The target was a bacterial transcriptional regulator of the PadR family, from Pseudomonadota, and the sequence used may be just one domain of it. The site centred on a loop carrying two neighbouring arginines, together with the helices and strands around it. The binder was an antibody Fv, a heavy and a light variable domain.

Target sequence: MIRARSPSPQTKMLLTALLSRRTVWQHGYDLSEQTGLSSGTLYPILMRLNDRGMLESKWEPSQIVGRPPRKLYRLNTEGVSYAIEHSALENMSSRPLSPGQA

Starting design: VH: EVQLVESGGGVVQPGRSLRLSCAASGFIFRILDMHWVRQAPGKGPEWVAVIGFNGSNKHSADSVKGRFTISRDNSFNTLYLQMNSLGPEDTAVYYCARDLGDPDYNSDTNALGFWGQGTLVTVSS VL: QSVLTQPPSVSGAPGQRVTISCTGSSSNIGGGYDVHWYQQLPGRAPKLLIFDNNKRPSGVPDRFSGSKSGTSASLAITGLQTEDEAYYYCQSFDRNGYQDVFGGGTKVTVL

Here is the predicted structure of the unmutated complex.
């Protein structure tokens, strides 16, 4: 069994940004601006969170022919629980239940 | 059944304050983001504020920023809106609203699936 | 002024098809943010009609449909019925204001 490590400060910053409006899709460039993280730091963290099953992602359809689509991100249910656990140092009085716990 | 019941509206003079309440029942309140939306007479809805399920992650519209504060008490399943420095432009029906929720339990939507019947706030001199 | 633009009114005879446009910008609909639609009967609160661009909540008939393309969205009502006479509002998220935004509304009149 591998014990979960405390996330890096940069990962905590990203998780906080993803919780800000958790049901709204976020662009990588907005997350970069919100966190102050460079692309070179931000996208590897996003990929690791995605690989761990913490994110939903989708491609934004191009509005203009010939322009590439952009990827959008938000936390899934497991990601929300993870982010609360690691950003809840500021609020220890409440913890969300997973939607399926009832 | 999901129920949202707003209260606290009334007629006030400009510059005064009001506190709105929304009593919620029929769902697990503490796991859902909650919203206030207002609708001035003859106009479309205007989103006012949101609060995250744990009482943090508050955001409000520019038109009310610094004057209105959203809050919640998850122990009593109640949402609040503290409205300070009210002006005539704040006259509206104020609705409490809840996200629809994820029917698959794996993803969410920010659609406002449930609305209360509203409480009227009139600001007049 | 509404961030999302809707025509003030549309009309149709019973059984006809009507469409309602919702025009935004790259900061909202064109940014990949979902569009939701609400029906408001006189004296009532808005009711969710379409969510996430084209999905219907339970109890909404399939004659209501939604779509999104570019910076715009559309609500279609086929088989128009007299009870469809109401106001219809679109909603999205605007990244510049970091807030939810609504259209000004469209009155559907059944002739």
């Amino acid at each position: 069994m591998i014990r979960a490590r405390s996330p890096s400060p940069q990962t905590k910053m990203l998780l906080t940004a993803l919780l800000s409006r958790r049901t709204v899709w976020q662009h990588g460039y907005d997350l970069s601006e919100q966190t102050g993280l460079s692309s070179g730091t931000l996208y590897p963290i996003l990929m690791r969170l995605n690989d761990r099953g913490m994110l939903e992602s989708k491609w934004e359809p191009s509005q203009i022919v010939g322009r590439p689509p952009r990827k959008l991100y938000r936390l899934n249910t497991e990601g929300v629980s993870y982010a609360i656990e690691h950003s809840a140092l500021e609020n220890m009085s409440s913890r969300p239940l997973s939607p399926g716990q009832a | 059944e999901v129920q949202l019941v707003e209260s606290g509206g009334g007629v006030v003079q400009p510059g005064r304050s009001l506190r709105l309440s929304c009593a919620a029942s029929g769902f697990i309140f503490r796991i859902l983001d909650m919203h206030w939306v207002r609708q001035a007479p003859g106009k479309g809805p205007e989103w006012v504020a949101v609060i995250g399920f744990n009482g943090s992650n508050k955001h409000s519209a520019d038109s009310v920023k610094g004057r209105f504060t959203i809050s919640r008490d998850n122990s009593f399943n109640t949402l609040y809106l503290q409205m300070n420095s009210l002006g005539p432009e704040d006259t509206a029906v104020y609705y409490c609203a809840r996200d629809l929720g994820d029917p698959d339990y794996n993803s969410d939507t920010n659609a406002l699936g449930f609305w209360g019947q509203g409480t009227l706030v009139t600001v007049s001199s | 002024q509404s961030v999302l633009t809707q025509p003030p009114s549309v009309s149709g005879a019973p059984g006809q098809r009507v469409t309602i446009s919702c025009t935004g910008s790259s900061s909202n609909i064109g940014g990949g943010y979902d569009v939701h639609w609400y029906q408001q009967l006189p004296g009532r609160a808005p009711k969710l009609l379409i969510f996430d661009n084209n999905k219907r909540p339970s109890g909404v008939p399939d004659r209501f449909s939604g779509s999104k393309s570019g910076t715009s969205a559309s609500l279609a009502i086929t088989g128009l019925q007299t009870e469809d006479e109401a106001y219809y509002y679109c909603q999205s998220f605007d990244r510049n204001g970091y807030q939810d935004v609504f259209g000004g509304g469209t009155k559907v009149t059944v002739l």

All structures and outcomes here were computed, with each swap judged by its predicted interface, and nothing was measured. Numbering runs sequentially along each chain and follows no antibody scheme. Each mutant was compared with the parent sequence, meaning the best design up to that point.

## Light Tyr33Thr

Light Tyr33Thr, in CDR-L1, ranked far worse than the parent sequence. The tyrosine had rested against the target's Val24, and with threonine the complex could not be modelled reliably. A short, branched side chain probably could not cover the valine as a broad ring did.

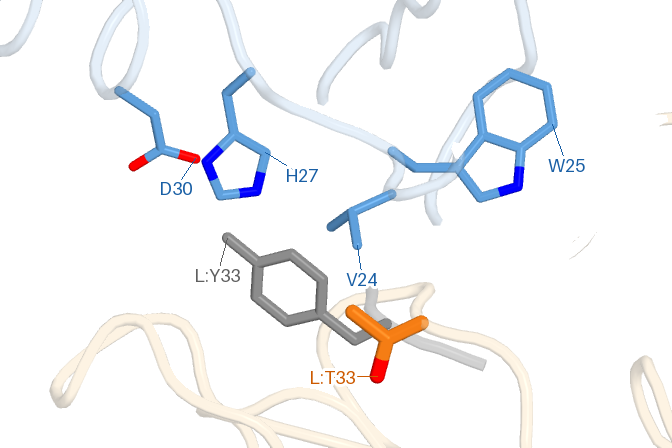
Light Tyr33Thr near target Val24, Trp25 and His27, with the old side chain gray, the new one orange and target residues blue. Here and below, any dashes link polar atoms that lie close in one sampled model; only those that persist from model to model count as bonds in the text.

## Light Phe93Leu

With light Phe93Leu, in CDR-L3, the modelled interaction got much weaker. Phenylalanine had lain against the target's Arg21 and Val24, whereas the mutant had no dependable placement. Leucine kept the hydrophobic character, so the ring's size or flat shape seems to have mattered.

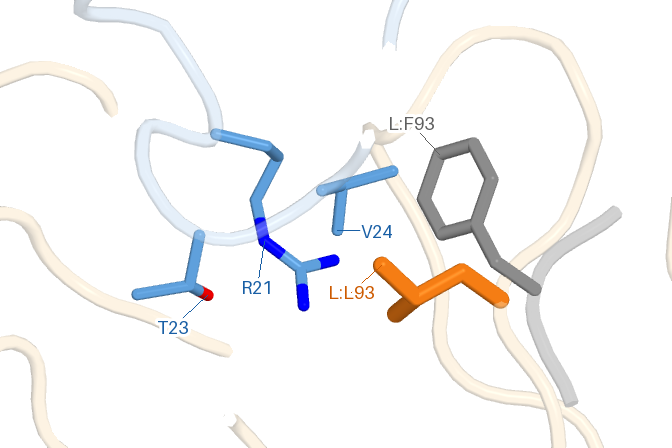
Light Phe93Leu laid onto the parent's pose, beside target Arg21, Thr23 and Val24.

## Light Tyr98Ser

Light Tyr98Ser, also in CDR-L3, ranked far lower. The tyrosine had done two jobs, hydrogen bonding to the target's Ser20 and leaning on Arg21. Serine has a hydroxyl too, but presumably lacked the reach for either job, and the mutant's position on the target was uncertain.

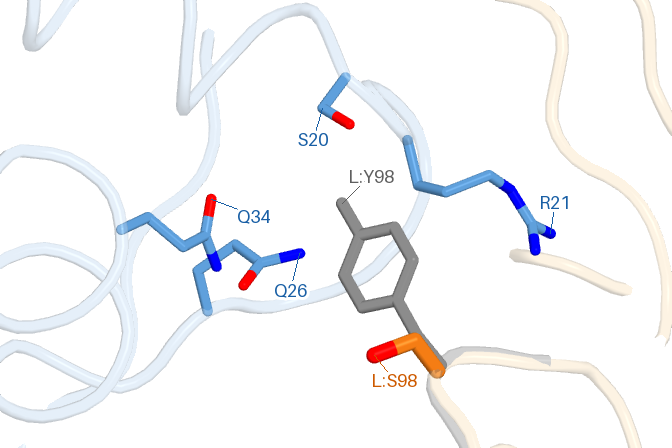
Light Tyr98Ser superimposed on the parent's pose, near target Ser20 and Arg21.

## Heavy Phe53Trp

Heavy Phe53Trp, in CDR-H2, ranked worse. Phenylalanine had nestled among the target's Arg22, Val80 and Ile84. Tryptophan kept Ile84 and reached Leu97 but gave up the other two, suggesting that the larger ring could not sit in the same place.

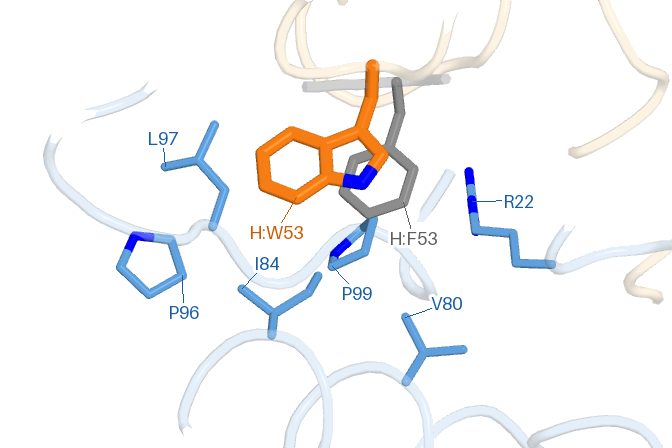
Heavy Phe53Trp with target Arg22, Val80, Ile84 and Leu97.

## Heavy Phe53Arg

Heavy Phe53Arg made the modelled interaction far weaker, and no trustworthy complex emerged. This swap put a positive charge where the ring had met two hydrophobic target residues and Arg22. Burying that charge beside another would likely be costly.

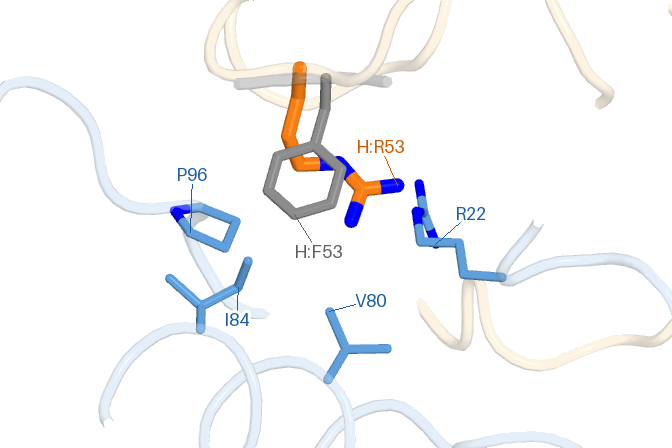
Heavy Phe53Arg overlaid on the parent's pose, next to target Arg22, Val80 and Ile84.

## Light Asp100Tyr

The light Asp100Tyr mutant, changed in CDR-L3, ranked far worse. Aspartate had formed a salt bridge with the target's Arg21, and the mutant could not be placed with confidence. Tyrosine removed the negative charge and added bulk, and either could have been responsible.

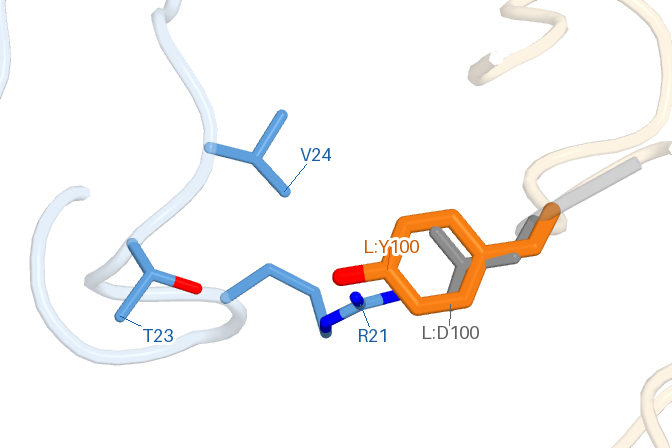
Light Asp100Tyr laid onto the parent's pose, near target Arg21, Thr23 and Val24.

## Heavy Asn57Leu

Heavy Asn57Leu, in CDR-H2, ranked lower. Asparagine had touched the target's Ser20, and leucine touched Leu19 as well. However, nearby heavy His59 lost its hydrogen bond to the Ser20 backbone, though it now lay against that residue. The extra hydrophobic contact apparently did not pay at this partly polar spot.

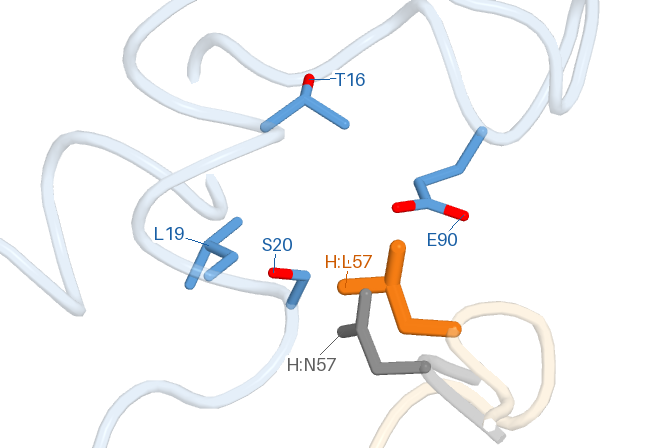
Heavy Asn57Leu beside target Thr16, Leu19 and Ser20.

## Heavy Asp108Tyr

With heavy Asp108Tyr, in CDR-H3, the modelled interaction got stronger. Aspartate had made a salt bridge with the target's Arg22, touched Thr23 and formed a backbone hydrogen bond with Arg74. Tyrosine kept the last two, replaced the salt bridge with a hydrogen bond, and spread onto Asn76, Thr77 and Val80.

The wider contact probably outweighed the lost charge, especially as heavy Asp33 had also been paired with Arg22 from the start. This mutant became the parent sequence.

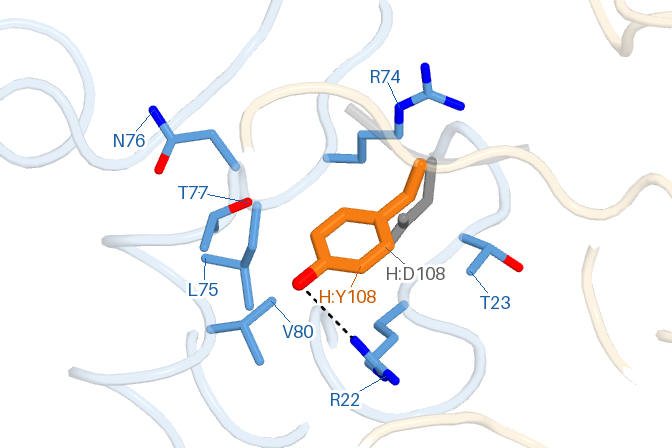
Heavy Asp108Tyr among target Arg22, Thr23, Arg74, Asn76, Thr77 and Val80.

## Light Phe93Tyr

Light Phe93Tyr ranked far lower than the new parent sequence. The ring stayed on the target's Val24 but left Arg21, and the binder shifted. Heavy His59 lost its hydrogen bonds to Ser20 and heavy Phe53 left Arg22, while light Tyr33 gained contact with Trp25 and light Arg95 with His27. The added hydroxyl may not have fitted the parent's binding arrangement.

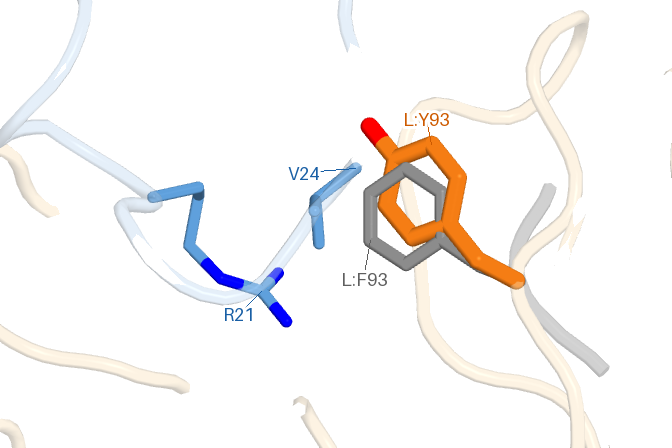
Light Phe93Tyr with target Arg21 and Val24.

## Heavy Asn57Ile

Heavy Asn57Ile ranked worse. Like leucine, isoleucine added the target's Leu19 to the existing Ser20 contact. The binder moved, and light Arg95 came against His27 as light Tyr33 left it. With differently shaped hydrophobic residues both ranking lower, the position seemed to prefer the polar asparagine.

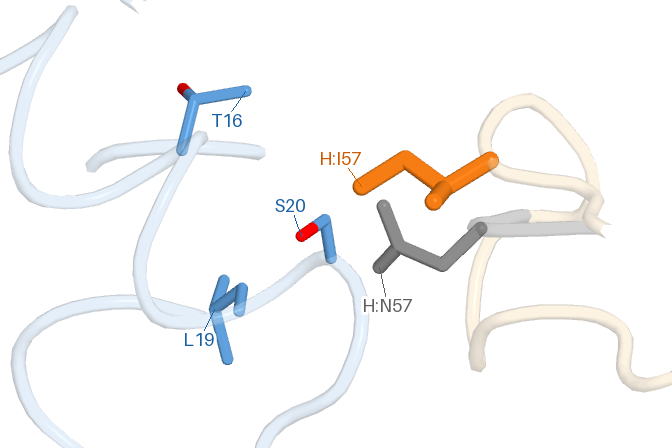
Heavy Asn57Ile near target Thr16, Leu19 and Ser20.

## Heavy Arg30Tyr

Heavy Arg30Tyr, in CDR-H1, left the modelled interaction much weaker, with no reliable binding arrangement. The arginine had made no consistent contact with the target, so the contacts did not explain the result. An indirect effect on the loop was possible, since its neighbour, heavy Ile31, made a backbone hydrogen bond with the target's Arg22.

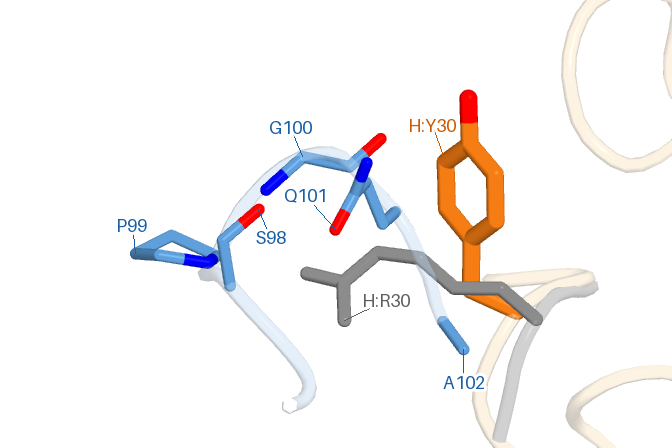
Heavy Arg30Tyr superimposed on the parent's pose, near target Ser98, Pro99 and Gln101.

## Light Gly31Gln

Light Gly31Gln, in CDR-L1, ranked lower. Glutamine kept glycine's backbone hydrogen bond with the target's His27, lay against that residue, and added hydrogen bonds to His27 and Arg70. Light Lys68 also gained a salt bridge with Glu60.

Yet light Gly32 lost its backbone hydrogen bond with Lys58, light Tyr33 left His27, and heavy Tyr108 left Thr23. This glycine-rich loop may have needed its flexibility more than it needed new bonds.

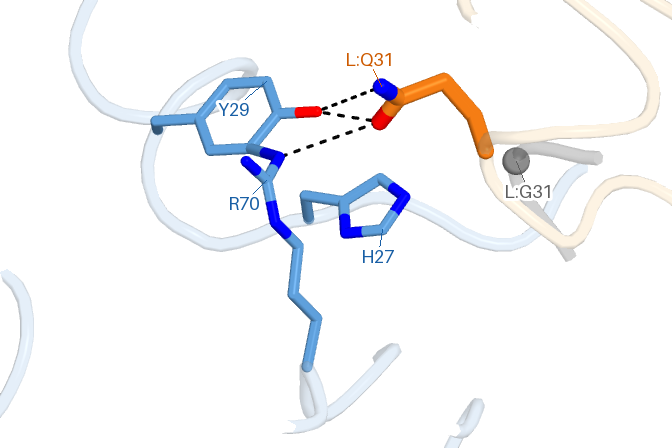
Light Gly31Gln with target His27, Tyr29 and Arg70.

## Light Phe93Ile

Light Phe93Ile ranked far worse. Isoleucine held the target's Val24 but not Arg21, and the binder changed position. Heavy Asn110 came off Val24, light Arg95 came off Tyr29, and light Tyr98 lost its hydrogen bond to Ser20. As with leucine, an aliphatic side chain seemed a poor substitute for the ring.

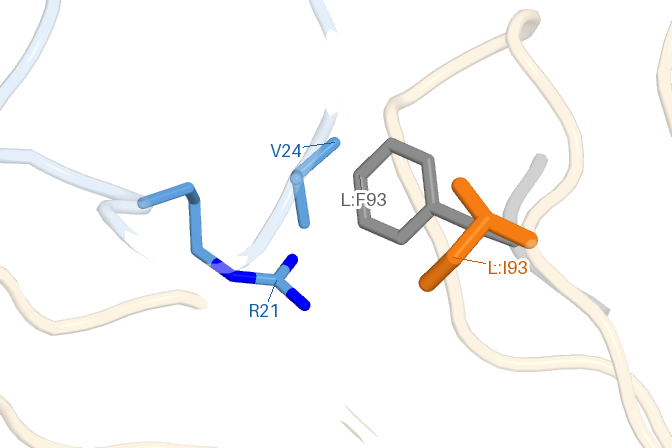
Light Phe93Ile beside target Arg21 and Val24.

## Heavy Asn110Asp

The modelled interaction got far weaker with heavy Asn110Asp, in CDR-H3. Asparagine had sat against the target's Val24, whereas aspartate met Thr23 as the binder shifted. Some contacts formed elsewhere, but heavy Phe53 left Arg22, and hydrogen bonds were lost between heavy His59 and Ser20 and between light Gly31 and His27. The two side chains are nearly the same size, so the likely problem was a charge beside a hydrophobic valine.

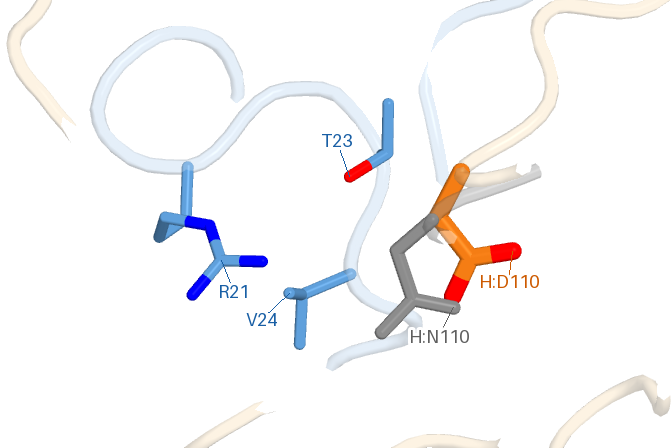
Heavy Asn110Asp near target Arg21, Thr23 and Val24.

## Heavy Gly101Val

Heavy Gly101Val, in CDR-H3, ranked higher. Neither residue made a lasting contact with the target, but the binder settled differently. Heavy Asp99 reached the target's Thr23, heavy Phe53 traded Arg22 for Leu19, and heavy His59 lost its hydrogen bonds to Ser20.

Similar losses had accompanied lower-ranking mutants, so the contacts alone did not account for the gain. Valine may have stiffened or reshaped the loop. The mutant, carrying heavy Gly101Val + Asp108Tyr, became the parent sequence.

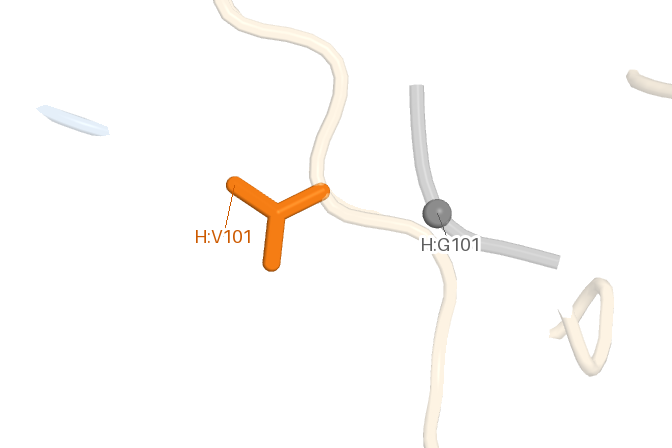
Heavy Gly101Val, with no target residue close enough to be drawn.

## Light Tyr98Phe

Light Tyr98Phe ranked worse. In this parent sequence the tyrosine only grazed the target's Ser20, Arg21 and Val24, whereas phenylalanine settled against Arg21. No steady hydrogen bond was lost, which left the cause unclear. Taken with the serine mutant, the result suggested that both ring and hydroxyl were useful.

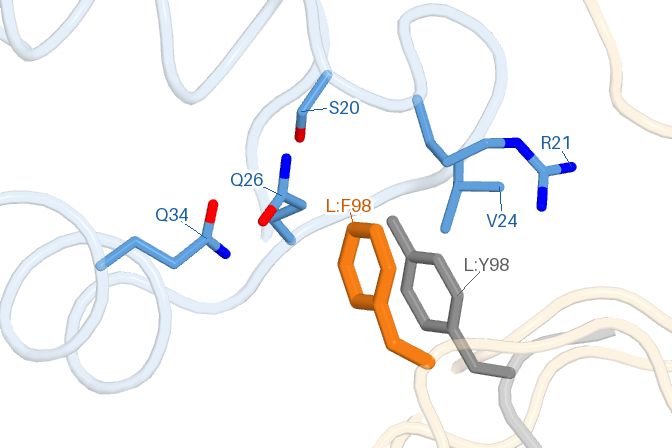
Light Tyr98Phe with target Ser20, Arg21 and Val24.

## Light Phe93Tyr on the valine-bearing parent

This time light Phe93Tyr ranked about level with the parent sequence and was not kept. Both rings touched only the target's Val24. The Arg21 contact and the heavy His59 hydrogen bonds that this swap had cost earlier were already absent, which may be why the hydroxyl was now tolerated.

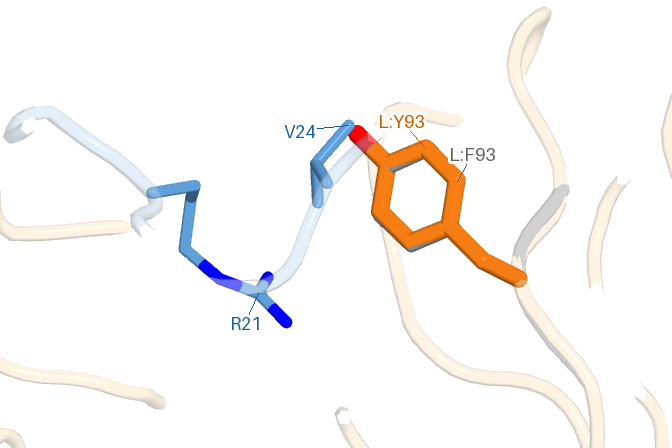
Light Phe93Tyr next to target Arg21 and Val24.

## What the target wanted

The best design overall was heavy Gly101Val + Asp108Tyr. It ranked far better than the starting design, and its interface was predicted with confidence.

Final design: VH: EVQLVESGGGVVQPGRSLRLSCAASGFIFRILDMHWVRQAPGKGPEWVAVIGFNGSNKHSADSVKGRFTISRDNSFNTLYLQMNSLGPEDTAVYYCARDLVDPDYNSYTNALGFWGQGTLVTVSS VL: QSVLTQPPSVSGAPGQRVTISCTGSSSNIGGGYDVHWYQQLPGRAPKLLIFDNNKRPSGVPDRFSGSKSGTSASLAITGLQTEDEAYYYCQSFDRNGYQDVFGGGTKVTVL

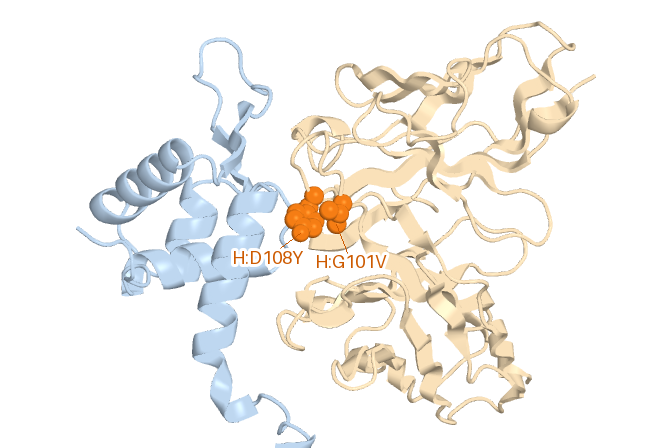
The whole final complex, with the target pale blue, the binder pale orange and the side chains that differ from the start as orange spheres.

The predictions favored an acidic partner for each arginine in the target's central loop: light Asp100 for Arg21 and heavy Asp33 for Arg22, although only the former was varied. Around those pairs they favored aromatic rings, with heavy Tyr108 across Arg22, Thr77 and Val80, heavy Phe53 on Leu19 and Ile84, light Tyr33 on Trp25 and light Phe93 on Val24. Light Tyr98 was best left alone despite its faint final contact. At the edge, untested salt bridges joined light Asp34 to the target's Lys58 and light Arg95 to Glu60.

The models also preferred neutral, polar asparagines at heavy 57 and 110, glycine at light 31, arginine at heavy 30, and valine over glycine at heavy 101. They disfavored replacing rings with smaller side chains, enlarging or charging heavy 53, making heavy 57 hydrophobic, and putting an acid at heavy 110 beside the target's Val24. Added contacts did not guarantee a higher rank, and the effect of a swap could depend on the parent sequence that carried it.